Researcher: The site is a patch of strands and loops with plenty of nonpolar surface and few charges, so what chemistry lets an antibody grip it? The target is a spore coat U domain-containing protein from Geminicoccus, possibly just one domain of it, and the binder is an antibody Fv.

Target sequence: MNWPWPIMLGVAVLLAGGGPARAGCGVQIAALSFGVIDTARTNQATGKVTIRCDEPQTVQVGLSAGGGGVERRLAGPGRDVIPYFVFAAPGGMLPWGDGAVIGPPVAATLDGSAAVDLPAYGVIPPVPGTQPGTYADSLLVTIIF

Starting Fv: VH: EVQLVESGGGLVQPGGSLRLSCAASGFTFTDYNIHWVRQAPGKGLEWVGLIYPYDGETIYDPKFQDRATISADNSKNTAYLQMNSLRAEDTAVYYCARGKAGRVLYWGQGTLVTVSS VL: DIQMTQSPSSLSASVGDRVTITCRASRDISIFLNWYQQKPGKAPKVLIYYADSLEEGVPSRFSGSGSGTDYTLTISSLQPEDFATYYCLQAGSNVPTFGQGTKVEIK

Backbone model:
Amino acid sequence: MNWPWPIMLGVAVLLAGGGPARAGCGVQIAALSFGVIDTARTNQATGKVTIRCDEPQTVQVGLSAGGGGVERRLAGPGRDVIPYFVFAAPGGMLPWGDGAVIGPPVAATLDGSAAVDLPAYGVIPPVPGTQPGTYADSLLVTIIF
Amino acid sequence: EVQLVESGGGLVQPGGSLRLSCAASGFTFTDYNIHWVRQAPGKGLEWVGLIYPYDGETIYDPKFQDRATISADNSKNTAYLQMNSLRAEDTAVYYCARGKAGRVLYWGQGTLVTVSS
Amino acid sequence: DIQMTQSPSSLSASVGDRVTITCRASRDISIFLNWYQQKPGKAPKVLIYYADSLEEGVPSRFSGSGSGTDYTLTISSLQPEDFATYYCLQAGSNVPTFGQGTKVEIK
Repeated sequence: MNWPWPIMLGVAVLLAGGGPARAGCGVQIAALSFGVIDTARTNQATGKVTIRCDEPQTVQVGLSAGGGGVERRLAGPGRDVIPYFVFAAPGGMLPWGDGAVIGPPVAATLDGSAAVDLPAYGVIPPVPGTQPGTYADSLLVTIIF
Repeated sequence: EVQLVESGGGLVQPGGSLRLSCAASGFTFTDYNIHWVRQAPGKGLEWVGLIYPYDGETIYDPKFQDRATISADNSKNTAYLQMNSLRAEDTAVYYCARGKAGRVLYWGQGTLVTVSS
Repeated sequence: DIQMTQSPSSLSASVGDRVTITCRASRDISIFLNWYQQKPGKAPKVLIYYADSLEEGVPSRFSGSGSGTDYTLTISSLQPEDFATYYCLQAGSNVPTFGQGTKVEIK
């Protein structure tokens, strides 16, 4: 079976909500999906974390490092990986993280009724020579009260 | 095509001010940071600061924070650098550049500011 | 503030030589490193971003490597048009900082 050139890669990042919302907060996730990427170019995608709390407060929202540890990586067939980054703003310079090994968390100010949308901007750098296949990672979303 | 065009350079007396413009085209202005970088004659590149036009957030090198102001007019796709209390060591070519996601890839041609009595 | 130590400050090499320039960050910058070429009287031109990603239109003789604190720009076979000054820029902190530059002279 002949694979077409690597533009046929299926890539997704699953954002999983952390269940520690004990202060009357809920989280909804729109996954960060790159679809089929062009390995010769930078690829971009958007996901979203939506937070709603029952009481006015400011929280910090962290994204975990995922399966890659120090650098975020999408895991593919065998041992194949693709690096990726997630930013909290379209022009952001530092990755969105939890303050540990990846960049800082993002503050959300809740008024006690309205939801706050926190967009996640994903970036895959050029990855020439990457084998075709499905590449994925999972990030834990954490609310820090 | 992405373009950044600096203007407003020229001769300024010590103690005076500079007001530089960075006119941007060919991209969505609010999706990127605009950086200001300068280079004194015969010297290396020196980062001054940035603005994120989406929300107006600015970051400065502490060296300039007390006398530099970076702003943007999103209706004109233009960023500005104002510096006060100029000294001879502020003589430099001033560049603007477009940044995103840890990348600073597109630069203007620069505008020369000369601080001399 | 992250201090970038770029070396060497200058070098002379012949056409066809392999040239290596290094930047060392005072702390981990997680591959947020850009490399630039600057010719006299011109604005800097990007060569490499994310430590090893080659910008479109840049010749394949240029390559980048490194992670953490240590980063390298390599020119595999120096050409006459590569006479220039090279800079690194770290963007792994709130205040990006440049290396001091490396002047590459042909001959």

Modeller: All structures and binding outcomes here come from computation, not measurement. HC and LC mark the binder's heavy and light chains, each numbered sequentially, and residues without either label belong to the target. Each candidate is compared with the reference, the best design so far, which at first is the starting Fv.

Researcher: What do HC K100Q and HC A101N do together in CDR-H3?

Modeller: The starting Fv has no reliable placement on the target, so neither original residue has known partners. The candidate is predicted to bind more weakly and is set aside. Its placement is also uncertain, leaving no contacts to explain the loss or to separate the two mutations.

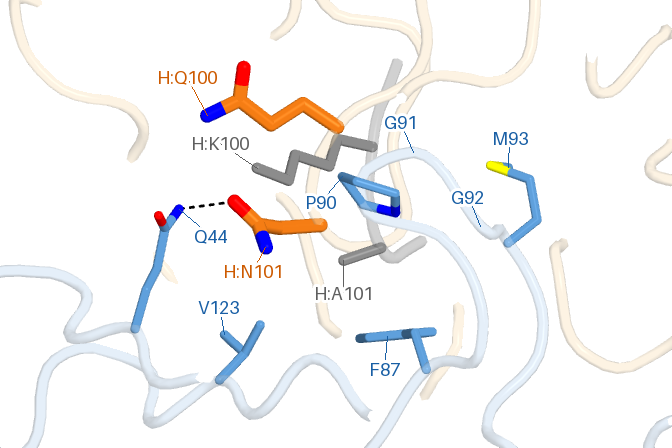
HC K100Q and HC A101N near target F87, P90 and G91, with old side chains gray, new ones orange and target residues blue. In every panel, a dashed line is a polar contact in that particular model; the description keeps to bonds found in a majority of the models.

Researcher: What about LC F32L, in CDR-L1?

Modeller: The phenylalanine's partners are likewise unknown. With leucine, the Fv is predicted to bind more tightly, and this becomes the reference. A defined pose emerges, with LC L32 resting against F85 and P95. A branched aliphatic side chain probably fits this nonpolar spot more easily than a rigid ring.

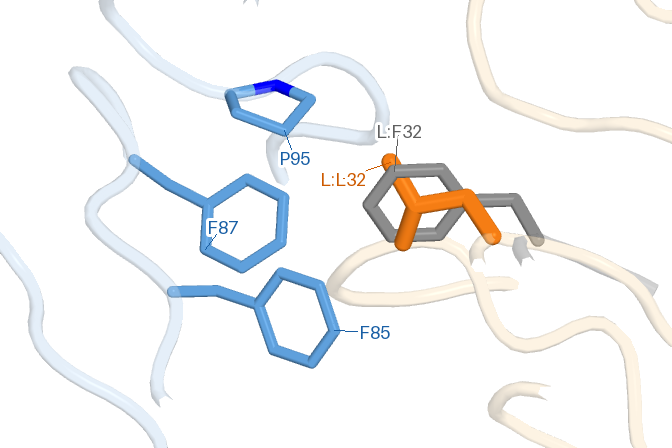
LC F32L with target F85, F87 and P95.

Researcher: How does HC Y54V fare in CDR-H2?

Modeller: The tyrosine has no consistent contact with the target. Predicted binding is essentially unchanged, so the reference stays. Valine finds no steady partner either, which suggests the position contributes little in this pose.

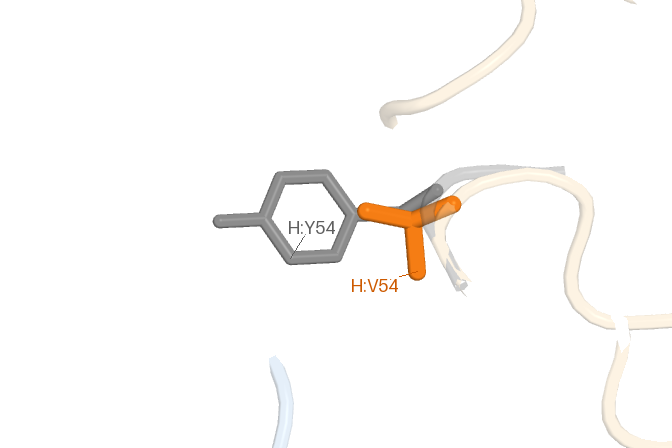
HC Y54V, with no target residue close enough to draw.

Researcher: And LC Y49W, a framework mutation?

Modeller: The tyrosine lies against P126. The candidate is predicted to bind much more weakly and is dropped. It has no dependable pose. Aromatic rings generally pair well with proline, but the larger indole may not fit here, or the tyrosine hydroxyl may be missed.

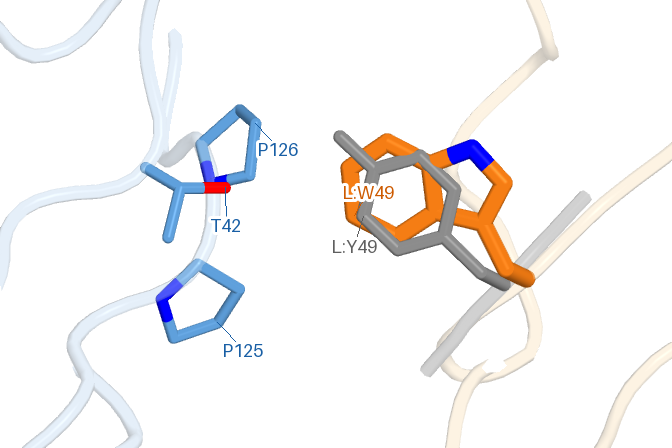
LC Y49W with target T42, P125 and P126.

Researcher: What happens with HC G99D in CDR-H3?

Modeller: The glycine only grazes G91 and M93. With aspartate, the Fv is predicted to bind far more weakly, so glycine stays. The pose becomes uncertain. Light contact need not mean spare room, and a carboxylate here may crowd the loop or be stripped of water beside the methionine.

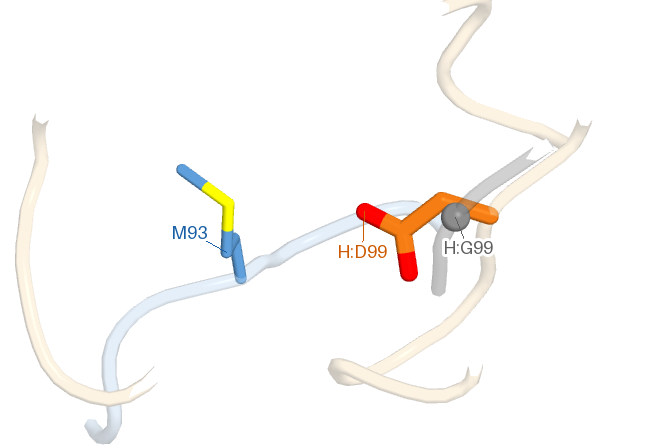
HC G99D with target M93.

Researcher: What about HC G102M, further along that loop?

Modeller: This glycine shares a backbone-to-backbone hydrogen bond with M93. The mutant is predicted to bind much more weakly and is not kept. No clear pose remains. Adding a side chain plausibly blocks the close approach, or disfavors the backbone shape, that the bond requires.

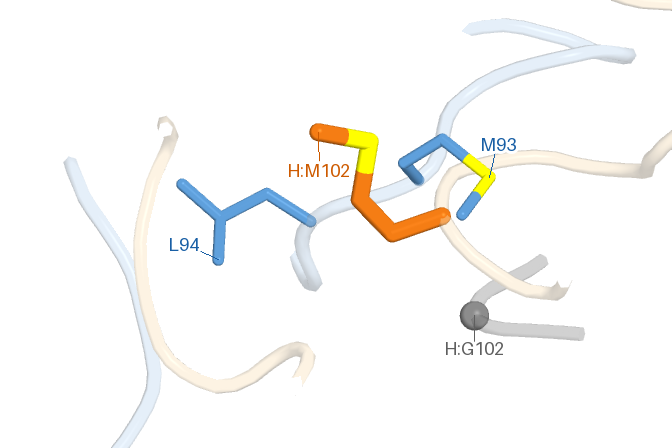
HC G102M laid onto the reference pose, with target M93 and L94.

Researcher: In CDR-L2, what does LC S53E do?

Modeller: The serine sits against P126. This candidate is predicted to bind far more weakly, and the reference holds. The Fv has no settled position on the target. Glutamate is longer and charged, and proline offers it neither a countercharge nor a backbone NH, which may explain the cost.

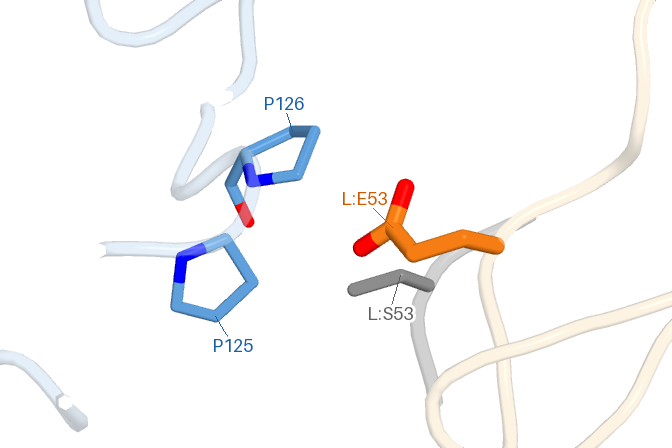
LC S53E with target P125 and P126.

Researcher: And LC S53F at the same position?

Modeller: It replaces the same serine contact with P126. Phenylalanine, too, is predicted to make the Fv bind much more weakly, and is discarded. The pose is again unresolved. Since a charged and a nonpolar replacement both lose, the likelier common cause is size, or loss of the serine hydroxyl.

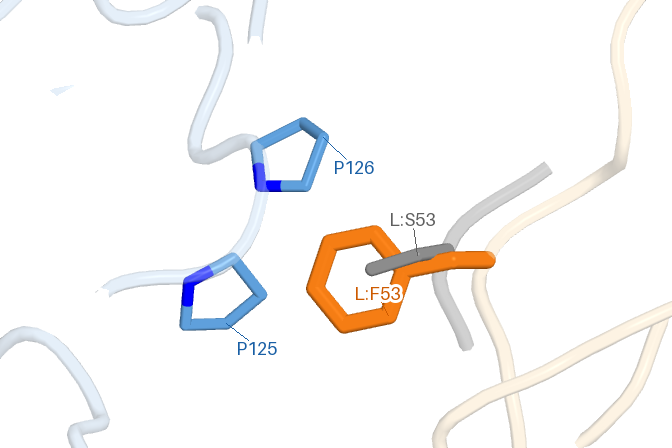
LC S53F with target P125 and P126.

Researcher: How about LC L32K?

Modeller: The leucine touches F85 and P95. The lysine variant is predicted to bind far more weakly, so leucine remains. The complex loses its defined arrangement. Lysine probably brings a charge into a nonpolar contact without supplying leucine's branched shape.

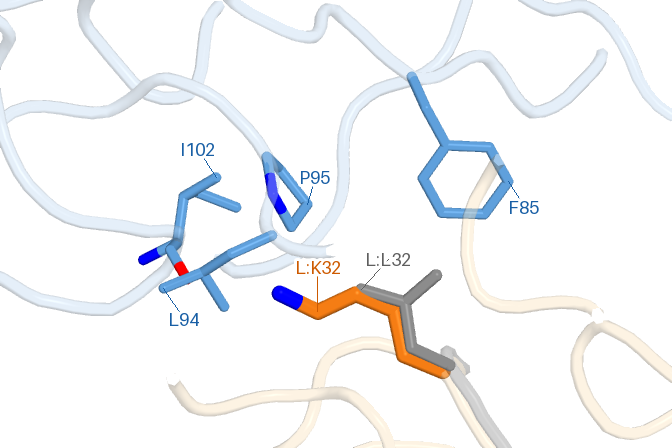
LC L32K laid onto the reference pose, with target F85, L94 and P95.

Researcher: Back in CDR-H2, what comes of HC Y52E?

Modeller: The tyrosine leans on G91. The candidate is predicted to bind much more tightly and becomes the reference. HC E52 touches A89 and G91 and hydrogen-bonds to the backbone of G91 and M93. Around it, HC L50 now meets M93, HC Y54 meets P90 and HC I59 meets L94. LC S30 loses a hydrogen bond to the V70 backbone, and LC L32 leaves P95. A glycine-rich loop exposes its backbone NH groups, so the carboxylate probably finds ready donors and seats the heavy chain more closely.

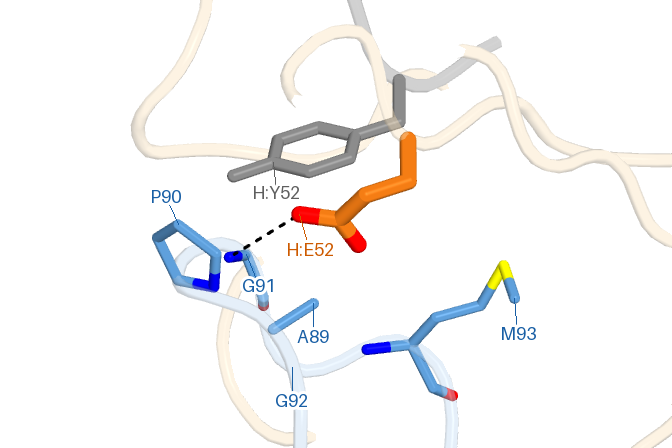
HC Y52E with target A89, P90, G91, G92 and M93.

Researcher: What about HC L50G together with HC A101F?

Modeller: The leucine, in CDR-H2, rests on M93. The alanine, in CDR-H3, touches F87 and makes a backbone hydrogen bond with G91. Together the mutations are predicted to make the Fv bind more tightly, and both enter the reference. HC F101 reaches Q44, F87, P90, G91, G92, Y121 and V123, and its backbone bonds with both G91 and G92. HC G50 only brushes M93, but HC N33 now contacts that methionine, while LC S30 leaves E71. The ring plausibly fills a largely nonpolar hollow between loop and strands, though neither mutation appears alone, so the credit cannot be divided.

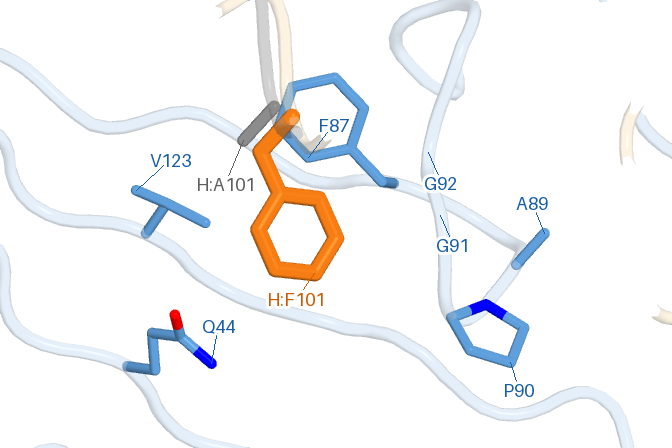
HC A101F with target Q44, F87, P90, G91, G92 and V123.

Researcher: Does HC I59L in CDR-H2 change anything?

Modeller: The isoleucine lies against M93 and L94. The candidate is predicted to bind about as tightly as the reference, which stays. Leucine keeps both partners, so this contact seems indifferent to where the side chain branches.

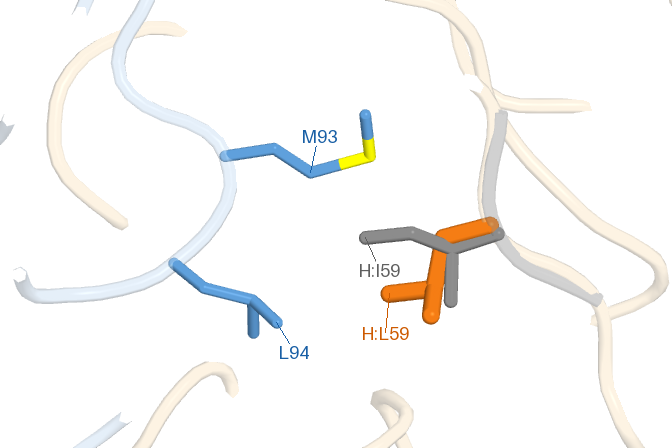
HC I59L with target M93 and L94.

Researcher: How do LC D28I and LC A91G fare as a pair?

Modeller: The aspartate, in CDR-L1, touches V70 and E71, putting two negative charges close together. The alanine, in CDR-L3, skims M93 and P95. Predicted binding hardly moves, and neither mutation is kept. LC I28 retains both partners without the repulsion, and LC G91 lightly touches M93, L94 and P95. HC E52 gains G92 and LC L32 gains F87 and P95, while LC S53 loses P126. Either the repulsion costs little or the changes offset each other.

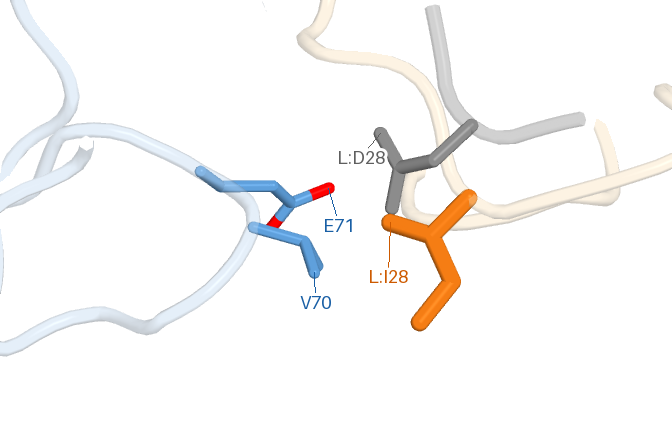
LC D28I with target V70 and E71.

Researcher: And LC D28Y on its own?

Modeller: It replaces the same aspartate beside V70 and E71. Again the predicted binding is about the same, and the reference stands. The tyrosine rests on V70 and hydrogen-bonds to E71, and LC L32 picks up F87 and P95, but the backbone of LC G68 loses its bond to E71. One bond may simply replace another, and solvent may already screen the like charges.

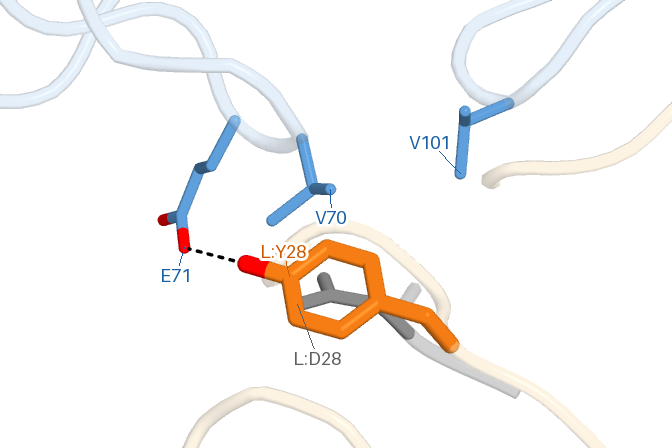
LC D28Y with target V70, E71 and V101.

Researcher: What of HC Y32F combined with LC I31F?

Modeller: The tyrosine, in CDR-H1, just reaches G91, and the isoleucine, in CDR-L1, sits on P83 and F85. The pair leaves predicted binding much as it is and is not carried forward. Each phenylalanine keeps its predecessor's partners, while HC E52 adds G92 and LC S30 regains E71. The mutations appear to preserve the fit without covering useful new surface.

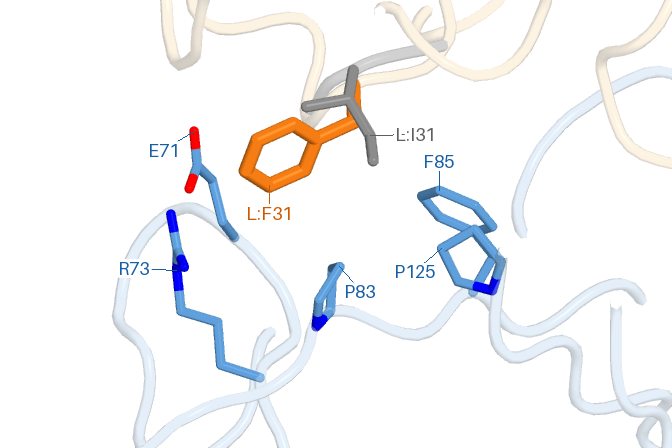
LC I31F with target E71, R73, P83, F85 and P125.

Researcher: What does LC A91M do?

Modeller: The alanine makes only glancing contact with M93 and P95. The candidate is predicted to bind about as well as the reference, so alanine stays. Methionine still only skims those residues and L94. Elsewhere, HC E52 touches G92, LC L32 touches P95 and LC R27 bonds to the A100 backbone. With glycine also tolerated in the paired candidate, this position seems to bear little load.

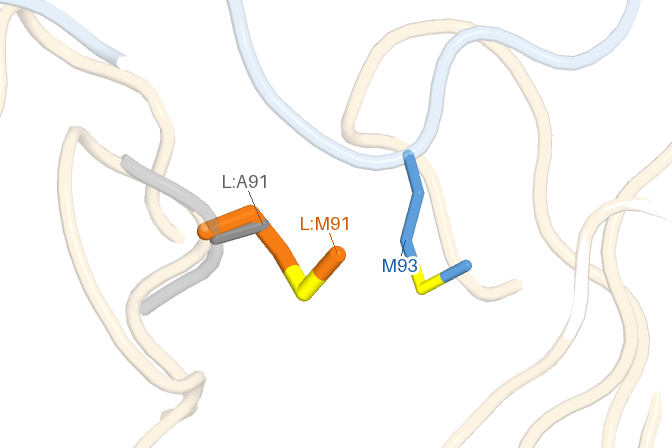
LC A91M with target M93.

Researcher: And LC L32V?

Modeller: In the current reference, the leucine contacts F85. The valine version is predicted to bind more weakly and is set aside. Valine still reaches F85, but LC D28 loses contact with E71 and LC G68 loses its hydrogen bond to it. The shorter side chain may shift how the light chain sits. Leucine seems to balance reach and shape better than valine, phenylalanine or lysine.

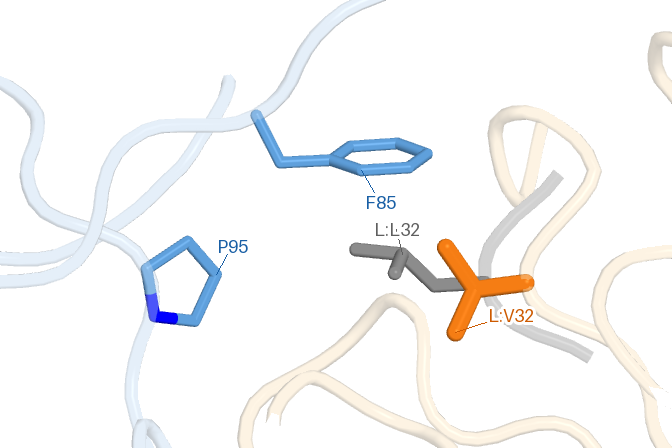
LC L32V with target F85 and P95.

Researcher: Which design comes out best overall?

Modeller: The one carrying LC F32L, HC Y52E, HC L50G and HC A101F. It is predicted to bind much more tightly than the starting Fv, with a well-defined interface.

Its sequence: VH: EVQLVESGGGLVQPGGSLRLSCAASGFTFTDYNIHWVRQAPGKGLEWVGGIEPYDGETIYDPKFQDRATISADNSKNTAYLQMNSLRAEDTAVYYCARGKFGRVLYWGQGTLVTVSS VL: DIQMTQSPSSLSASVGDRVTITCRASRDISILLNWYQQKPGKAPKVLIYYADSLEEGVPSRFSGSGSGTDYTLTISSLQPEDFATYYCLQAGSNVPTFGQGTKVEIK

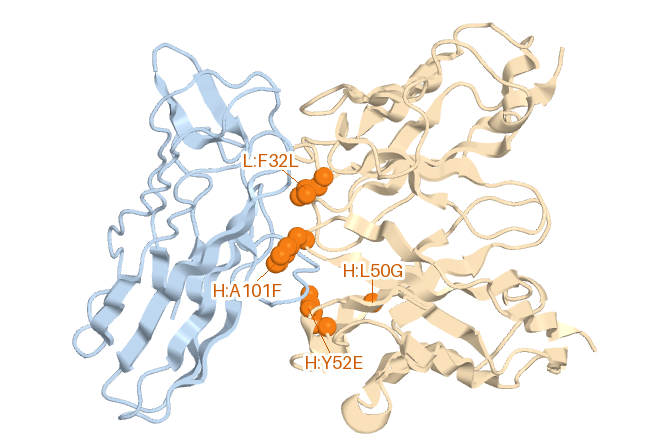
The whole final complex, with the target pale blue, the binder pale orange and side chains that differ from the start as orange spheres.

Researcher: So what does this target want from a binder?

Modeller: The predictions favor a heavy chain that grips the loop from P90 to L94 largely through its backbone. Glutamate at HC 52 bonds to G92 and M93 in the final model, with further backbone bonds from HC D31, HC N33, HC K100 and HC F101. They also favor phenylalanine at HC 101, against F87, Y121 and V123, paired with glycine at HC 50. M93 is surrounded by HC N33, HC H35, HC E52 and HC 59, where isoleucine or leucine serves.

On the light chain, they favor nonpolar cover for F85, with leucine at LC 32, isoleucine or phenylalanine at LC 31, and LC Y50, which also reaches V123 and P125. A small residue suits LC 53 beside P126.

The models argue against replacing the glycines at HC 99 and HC 102 with aspartate and methionine, enlarging LC Y49 or LC S53, and putting a charge or a shorter side chain at LC 32. The mutations at LC 28 and LC 91 bring no predicted gain, even when they remove a like-charge contact. Charge appears most useful where the target's exposed backbone can answer it with hydrogen bonds.